The target is a BrnT family toxin from Sphingomonadales.

Target sequence: MEVLMTVFQPVSHSSDRVMAVLVAGLELEFGRGAAEALAQRFIAAEECDFTWDARDQERWLGAYEAPGDSDFELDRVAIIGFLDRQWFVAVCIVDGDGMAHGMIGRRTFSNEQGARKAFVTQR

Starting binder sequence: PRKLPENFSKKQREALRDILRKLFAEAEETGNFDPEDLEFDPEMRRKLEEHFPGQGESNIVFVRLVFNYLVLRAQQ

Here is the predicted structure of the unmutated complex.
């Protein structure tokens, strides 16, 4: 098994089998409904963090108005980068500390030119 | 208006990431990646109780399960 750096790098989405092991273990401890919610929370947070960390460039898109959440000042930020052998363009929701709270879209591309075209036009 | 189902907060996500990084660093030093052999020091336990209150030992089980998931994912 490879060392620490490889474990925290997404090389691909996990197989359904690996996800099922996580969910089954969580179900035994927390119950079925909670288990799926917890697994999804972790996976979504991890994908957001990995994508945000892999960004090569950012482009501010404007303020993000969260439904029913007025206590945070959040921004929509388009990003372009390279992760898991693919170019990507994503929109992240970022706070004032420069940390991504969530990701509301992610597209992958086989080449840089397609990604850059999408990045400069992302709204 | 009703909020969407609750996600992990930024602080919860940071705490989990910090704990997992430490656990993987320790596993690398020993060469032992068995999630049942993970040792949770007092600082890790304090962090889990702080950011995931009211769960007791279930926080430890949650982290072991996530640790194992990451190991299995890295092996594919």
């Amino acid at each position: 098994m490879e060392v620490l750096m490889t474990v925290f790098q997404p090389v691909s989405h996990s197989s359904d089998r690996v996800m099922a092991v996580l969910v089954a273990g969580l179900e035994l401890e927390f119950g079925r409904g909670a288990a799926e919610a917890l697994a999804q929370r972790f996976i979504a947070a991890e994908e957001c963090d990995f994508t945000w960390d892999a960004r090569d460039q950012e482009r501010w898109l404007g303020a993000y108005e969260a439904p029913g959440d007025s206590d945070f000042e959040l921004d929509r930020v388009a990003i372009i980068g390279f992760l898991d052998r693919q170019w990507f363009v994503a929109v992240c929701i970022v706070d004032g500390d420069g940390m991504a709270h969530g990701m509301i879209g992610r597209r992958t591309f086989s080449n840089e030119q397609g990604a850059r075209k999408a990045f400069v036009t992302q709204r | 208006p009703r909020k969407l189902p609750e996600n992990f907060s930024k602080k919860q996500r940071e705490a989990l990431r910090d704990i997992l990084r430490k656990l993987f660093a320790e596993a690398e030093e020993t060469g032992n990646f068995d999630p049942e052999d993970l040792e949770f020091d007092p600082e890790m336990r304090r962090k889990l109780e702080e950011h995931f209150p009211g769960q007791g030992e279930s926080n430890i089980v949650f982290v072991r399960l996530v640790f194992n998931y990451l190991v299995l994912r890295a092996q594919q």

All structures and effects on binding described here come from computation, not experiment.

## Trial 1

With K10R, F24L and S58D, predicted affinity falls sharply from that of the starting design, the first incumbent. In that design, binder Lys10 rests on target Met99, Phe24 covers target Leu4, Val7 and Phe8, and Ser58 hydrogen-bonds to target Glu29. The variant cannot be placed reliably. Aspartate might repel Glu29, but no single change can be blamed.

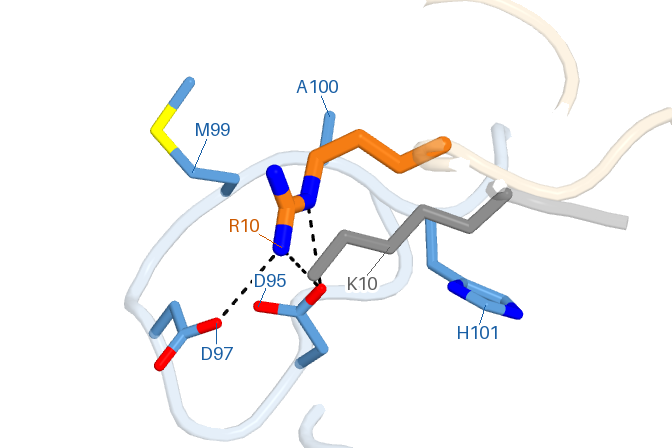
K10R near target Met99, Ala100 and His101, with the old side chain gray, the new one orange and target residues blue. In every panel, a dashed line is a polar contact in that particular model; a bond that most other predictions lack is treated as absent in the text.

## Trial 2

P1I is predicted to be harmless, ranking about level with the incumbent, which stays. Neither proline nor isoleucine at the binder's N-terminus makes lasting contact with the target, which probably explains the tolerance. Elsewhere, binder Glu6 gains a salt bridge to target Arg41, while binder Leu20 and Ala74 lose hydrophobic contacts.

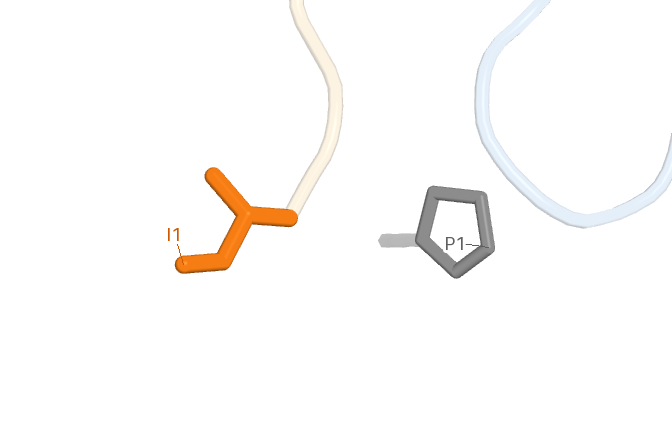
P1I, with the old binder laid onto the new pose and no target residue near enough to draw.

## Trial 3

The S58A variant is predicted to bind more weakly and is dropped. In binder helix 3, Ser58 hydrogen-bonds to target Glu29 and lies against both it and Phe30. Alanine keeps only the Phe30 contact, suggesting that the hydroxyl is useful. Binder Arg13 also loses its hydrogen bond to the target His101 backbone.

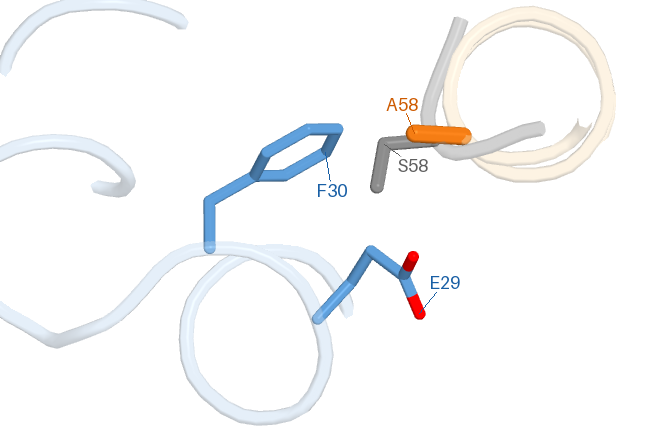
S58A beside target Glu29 and Phe30.

## Trial 4

A74I ranks far lower than the incumbent. Ala74, late in binder helix 3, sits against target Val7, whereas isoleucine finds no stable partner. Binder Leu20 and Phe24 also part from target Phe8. The branched side chain may be too bulky here, disturbing the fit of this target loop.

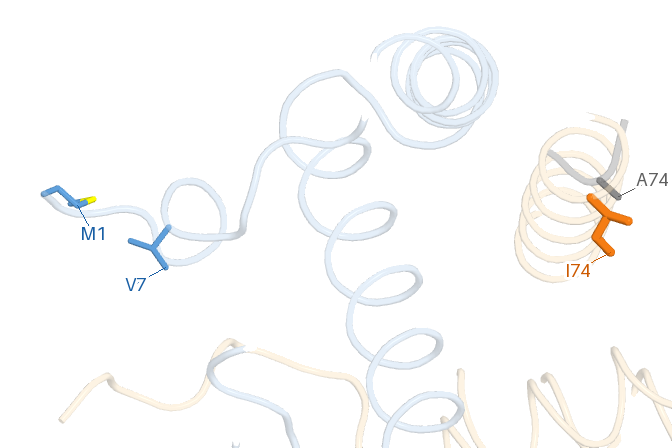
A74I with target Met1 and Val7.

## Trial 5

Combining N7D, F33E and A74L is predicted to be very harmful, and no dependable complex emerges. In the incumbent's loops, Asn7 only grazes target Arg41 and Phe33 has no lasting target contact. Leucine may crowd the place where binder Ala74 meets target Val7, as suggested for isoleucine, though the other changes could contribute.

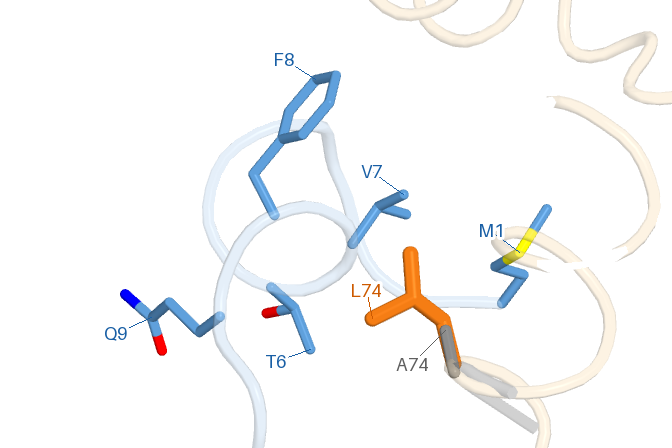
A74L near target Val7, Phe8 and Gln9, with the variant laid onto the earlier design's pose.

## Trial 6

With L65H, predicted affinity rises, and the variant becomes the incumbent. Leu65, in binder helix 3, lies against target Gly25 and Leu26. Histidine keeps that packing and adds a hydrogen bond to the Gly25 backbone. Glycine leaves the target helix backbone accessible, which plausibly suits a polar ring. Binder Leu20 also gains contact with target Phe42, while binder Tyr69 leaves target Met19.

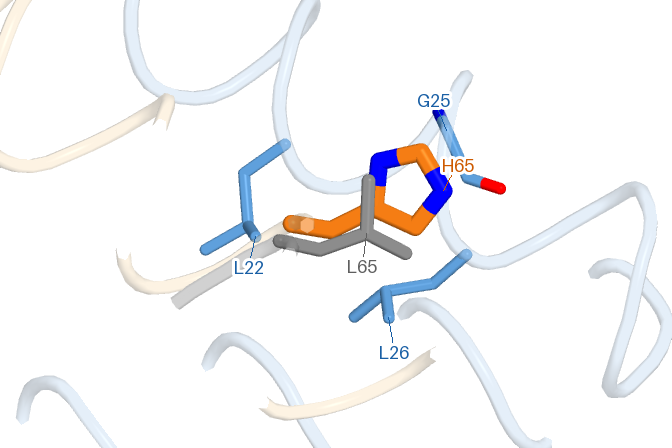
L65H beside target Leu22, Gly25 and Leu26.

## Trial 7

A variant carrying P1Q, E28K and S58N is predicted to bind much worse than the incumbent. Binder position 1 remains unengaged. At the helix 1 position where Glu28 rests on target Val3, lysine merely brushes target Met1. Binder Asn58, although polar, loses serine's hydrogen bond to target Glu29 and keeps only the Phe30 contact. This echoes S58A, but the changes are not tested separately.

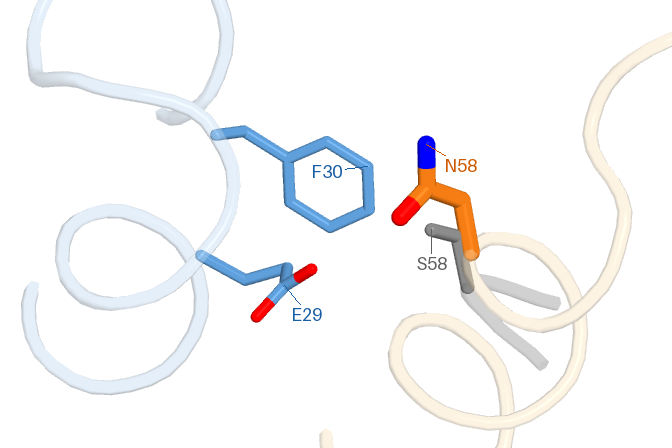
S58N beside target Glu29 and Phe30.

## Trial 8

Together, F24I, Y69M and Q76V rank far lower, and the variant's placement is uncertain. In the incumbent, Phe24 covers target Leu4, Val7 and Phe8, and Gln76 hydrogen-bonds to target Ser15. Binder Tyr69 bonds to target Ser14 amid Val18, Leu22, Phe42 and Ile43. Losing aromatic surface and polar groups at once may be responsible.

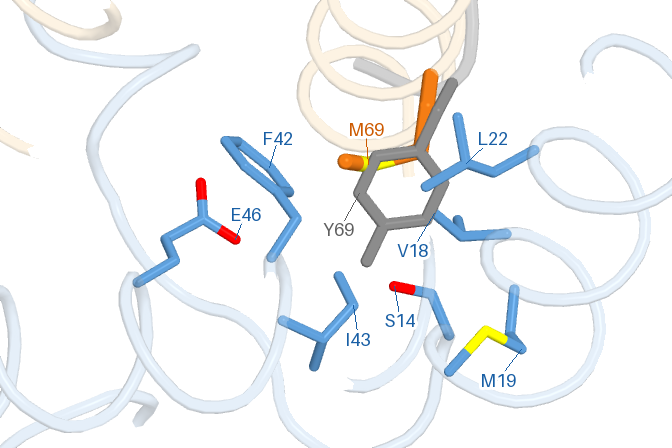
Y69M among target Ser14, Val18, Leu22, Phe42 and Ile43.

## Trial 9

With N7H, R17Y and F24V, the design is predicted to bind more tightly, and all three changes join L65H in the new incumbent. In binder helix 1, Arg17 only skims target Asp49. Tyr17 lies against target Phe8, Phe42 and Asp49, and hydrogen-bonds to Asp49 and the backbone of Ala45 and Glu46. A ring bearing a hydroxyl seems well matched to this partly aromatic, partly polar site.

In the binder's N-terminal loop, Asn7 contacts target Ala45, whereas His7 packs against and hydrogen-bonds to target His101. Binder Val24 retains only target Val7 among phenylalanine's partners. The gain belongs to the combination, since no change is isolated.

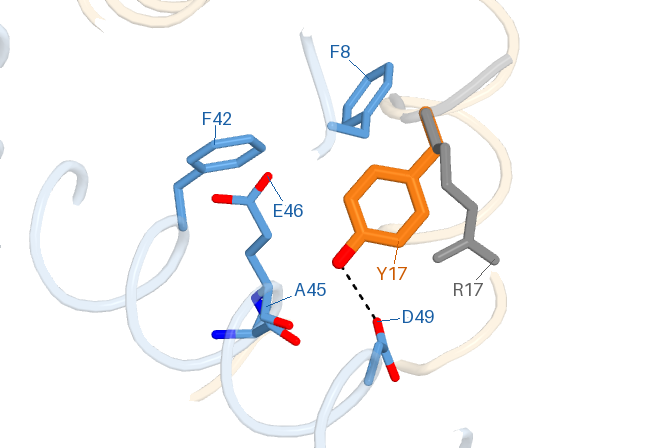
R17Y among target Phe8, Phe42, Ala45, Glu46 and Asp49.

## Trial 10

S58Y makes predicted affinity fall steeply, so serine stays. Binder Tyr58 touches target Phe30 but loses the hydrogen bond to Glu29. A hydroxyl alone is evidently insufficient, probably because tyrosine holds it too far from the backbone. Distant hydrogen bonds also disappear, including that of binder His7 to target His101.

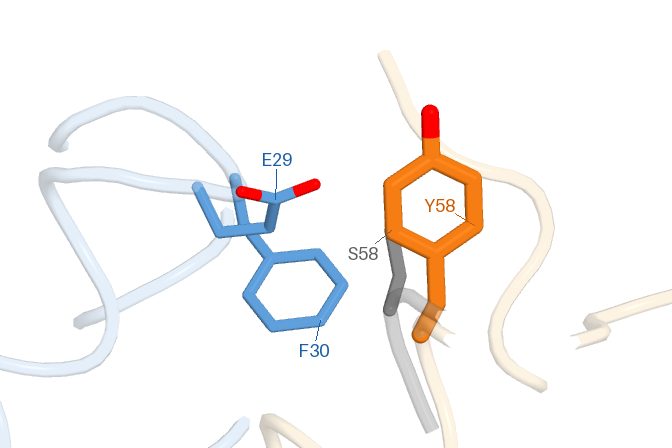
S58Y beside target Glu29 and Phe30.

## Trial 11

The L16V variant is predicted to bind worse and is not kept. Either side chain, in binder helix 1, makes only marginal contact with target Phe42, so the local contacts do not explain the result. Valine's lower helix propensity may matter. Elsewhere some contacts form and others break, including the salt bridge from binder Glu6 to target Arg41.

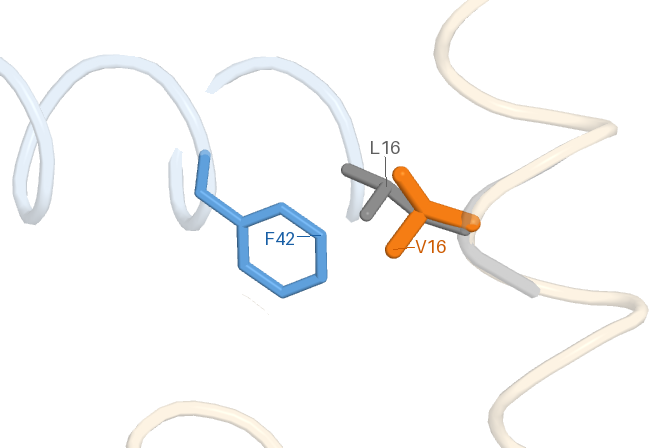
L16V near target Phe42.

## Trial 12

The set S58Y, Y69R and L72D ranks far below the incumbent and yields no trustworthy binding geometry. In helix 3 of the incumbent, Tyr69 covers target Val18 and Leu22, and Leu72 covers target Val21. Charges should suit this hydrophobic surface poorly, but S58Y alone already carries a large predicted penalty, so their share is unknown.

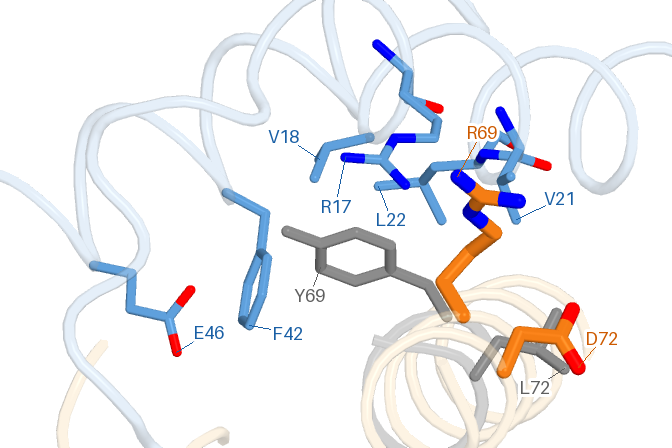
Y69R and L72D near target Val18, Val21 and Leu22, with the variant laid onto the earlier design's pose.

## Trial 13

R13E is predicted to be harmful, leaving the incumbent in place. From binder helix 1, Arg13 forms a salt bridge with target Asp49, lies along Ala45 and hydrogen-bonds to the backbone of Ala100 and His101. Glutamate gives up these interactions and sets a negative charge beside Asp49, the likely cause of the decline. Binder His7 also separates from target His101.

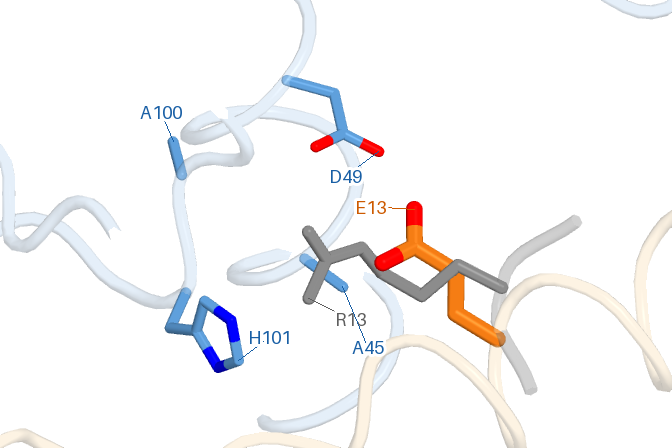
R13E with target Ala45, Asp49, Ala100 and His101.

## Trial 14

Under E6R, H7R and K10E, predicted affinity falls by a wide margin, and the variant is dropped. Binder Glu6 pairs with target Arg41, and binder Lys10 with target Asp49. The reversals break both salt bridges, leaving Arg6 near target Arg41 and Glu10 near target Asp95. Binder Arg7 still engages target His101, now bonding to its backbone. Repulsion between like charges is a plausible, though unisolated, explanation.

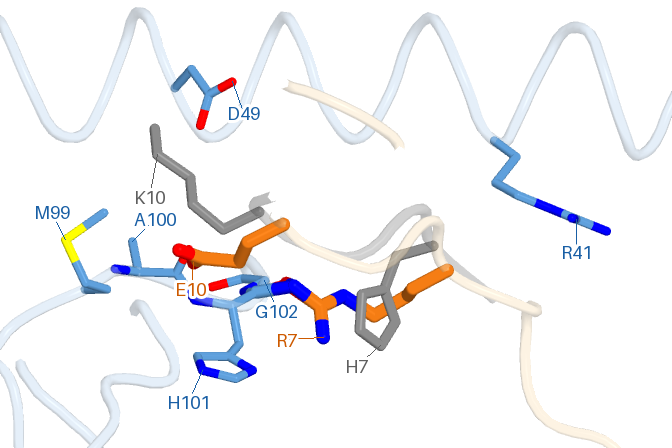
H7R and K10E near target Arg41, Asp49, Met99 and His101.

## Trial 15

The variant with Q55I, S58F and H65Q is predicted to bind far more weakly than the incumbent. Binder loop position 55 loses its faint contact with target Phe30, and Phe58 cannot reproduce serine's hydrogen bond to target Glu29. Binder Gln65 still lies against target Gly25 and Leu26 but lacks histidine's backbone hydrogen bond. Binder Leu4 also leaves target Tyr64 and Ile93. Any of these losses could contribute.

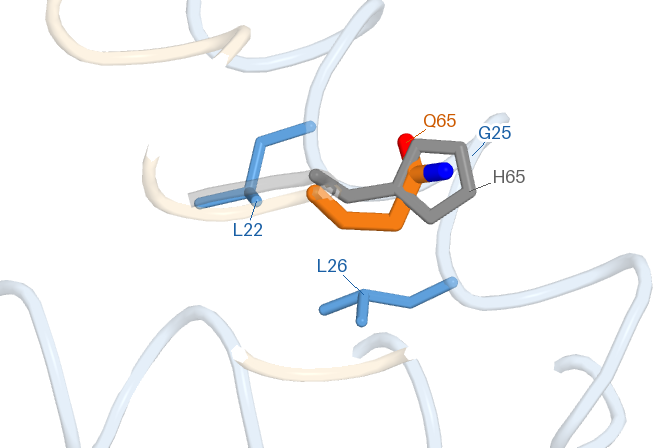
H65Q beside target Leu22, Gly25 and Leu26.

## Trial 16

With R21E, E28D and L72Q, the design ranks lower and is set aside. Binder position 21 keeps its contact with target Phe8, and Asp28 settles against target Val3, which glutamate only brushes. Binder Gln72 meets target Val18 instead of leucine's partner, Val21, while binder Leu4 loses its backbone hydrogen bond to target Tyr64. Polar glutamine may suit these valines less well, but the contacts identify no clear cause.

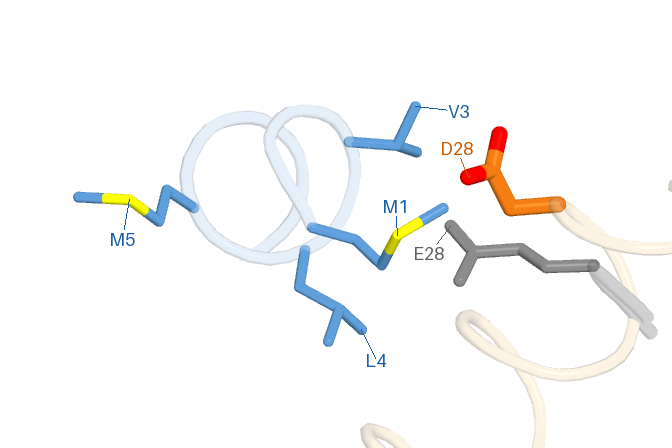
E28D near target Met1, Val3, Leu4 and Met5.

## Trial 17

Introducing R2K, L4Q and F62H is predicted to be severely harmful, with no reliable arrangement of the two chains. In the incumbent, Arg2 has little contact with target Tyr64, but Leu4 nestles among target Tyr64, Ile93, Gly102 and Ile104. Binder Phe62 lies against target Leu26, Phe30 and Leu38. Making both hydrophobic anchors polar probably explains the loss, though neither is tested alone.

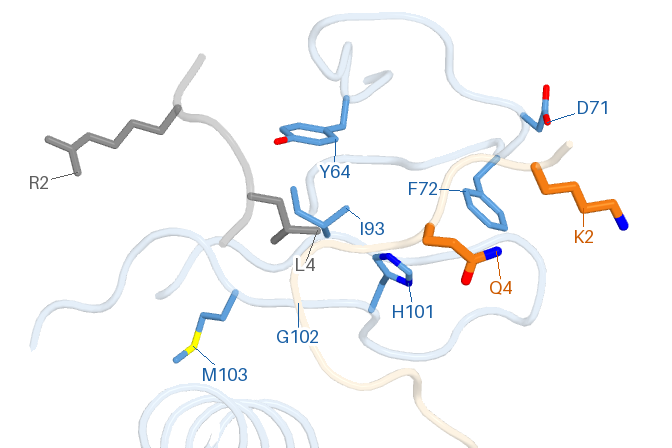
L4Q and R2K near target Tyr64, Ile93 and Gly102, with the variant laid onto the earlier design's pose.

## What the predictions favor

The best design is the incumbent from trial 9, carrying N7H, R17Y, F24V and L65H. It is predicted to bind far more tightly than the starting design, and its interface is modelled with confidence.

Final binder sequence: PRKLPEHFSKKQREALYDILRKLVAEAEETGNFDPEDLEFDPEMRRKLEEHFPGQGESNIVFVRHVFNYLVLRAQQ

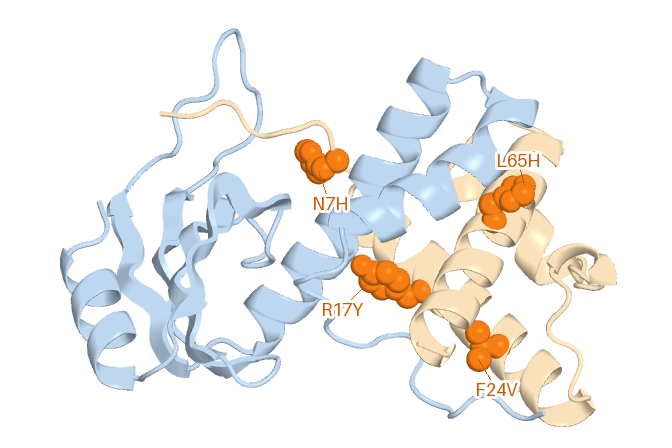
The final complex, with the target pale blue, the binder pale orange and side chains that differ from the start as orange spheres.

The predictions favor hydrophobic coverage of the target's helices: binder Phe8 and Phe62 around target Leu38, Tyr69 and Leu72 over target Val18, Val21 and Leu22, and Leu20, Val66 and Leu70 against target Phe42. Binder Leu4 extends this coverage to target Ile93 and Ile104. Support for these positions comes from modelled contacts and combined changes.

Single changes give firmer evidence. They favor serine at binder position 58 for target Glu29, histidine at 65 for the target Gly25 backbone, arginine at 13 for target Asp49, and small alanine at 74 beside target Val7. Binder His7, facing target His101, and Tyr17, reaching target Phe42 and Asp49, are favored as a group with Val24. The modelled salt bridges also support an acid at binder position 6 and a base at 10.

The predictions argue against replacing binder Ser58, enlarging Ala74, shortening Leu16 to valine, placing like charges beside target Asp49 or Arg41, and probably against making the hydrophobic anchors polar.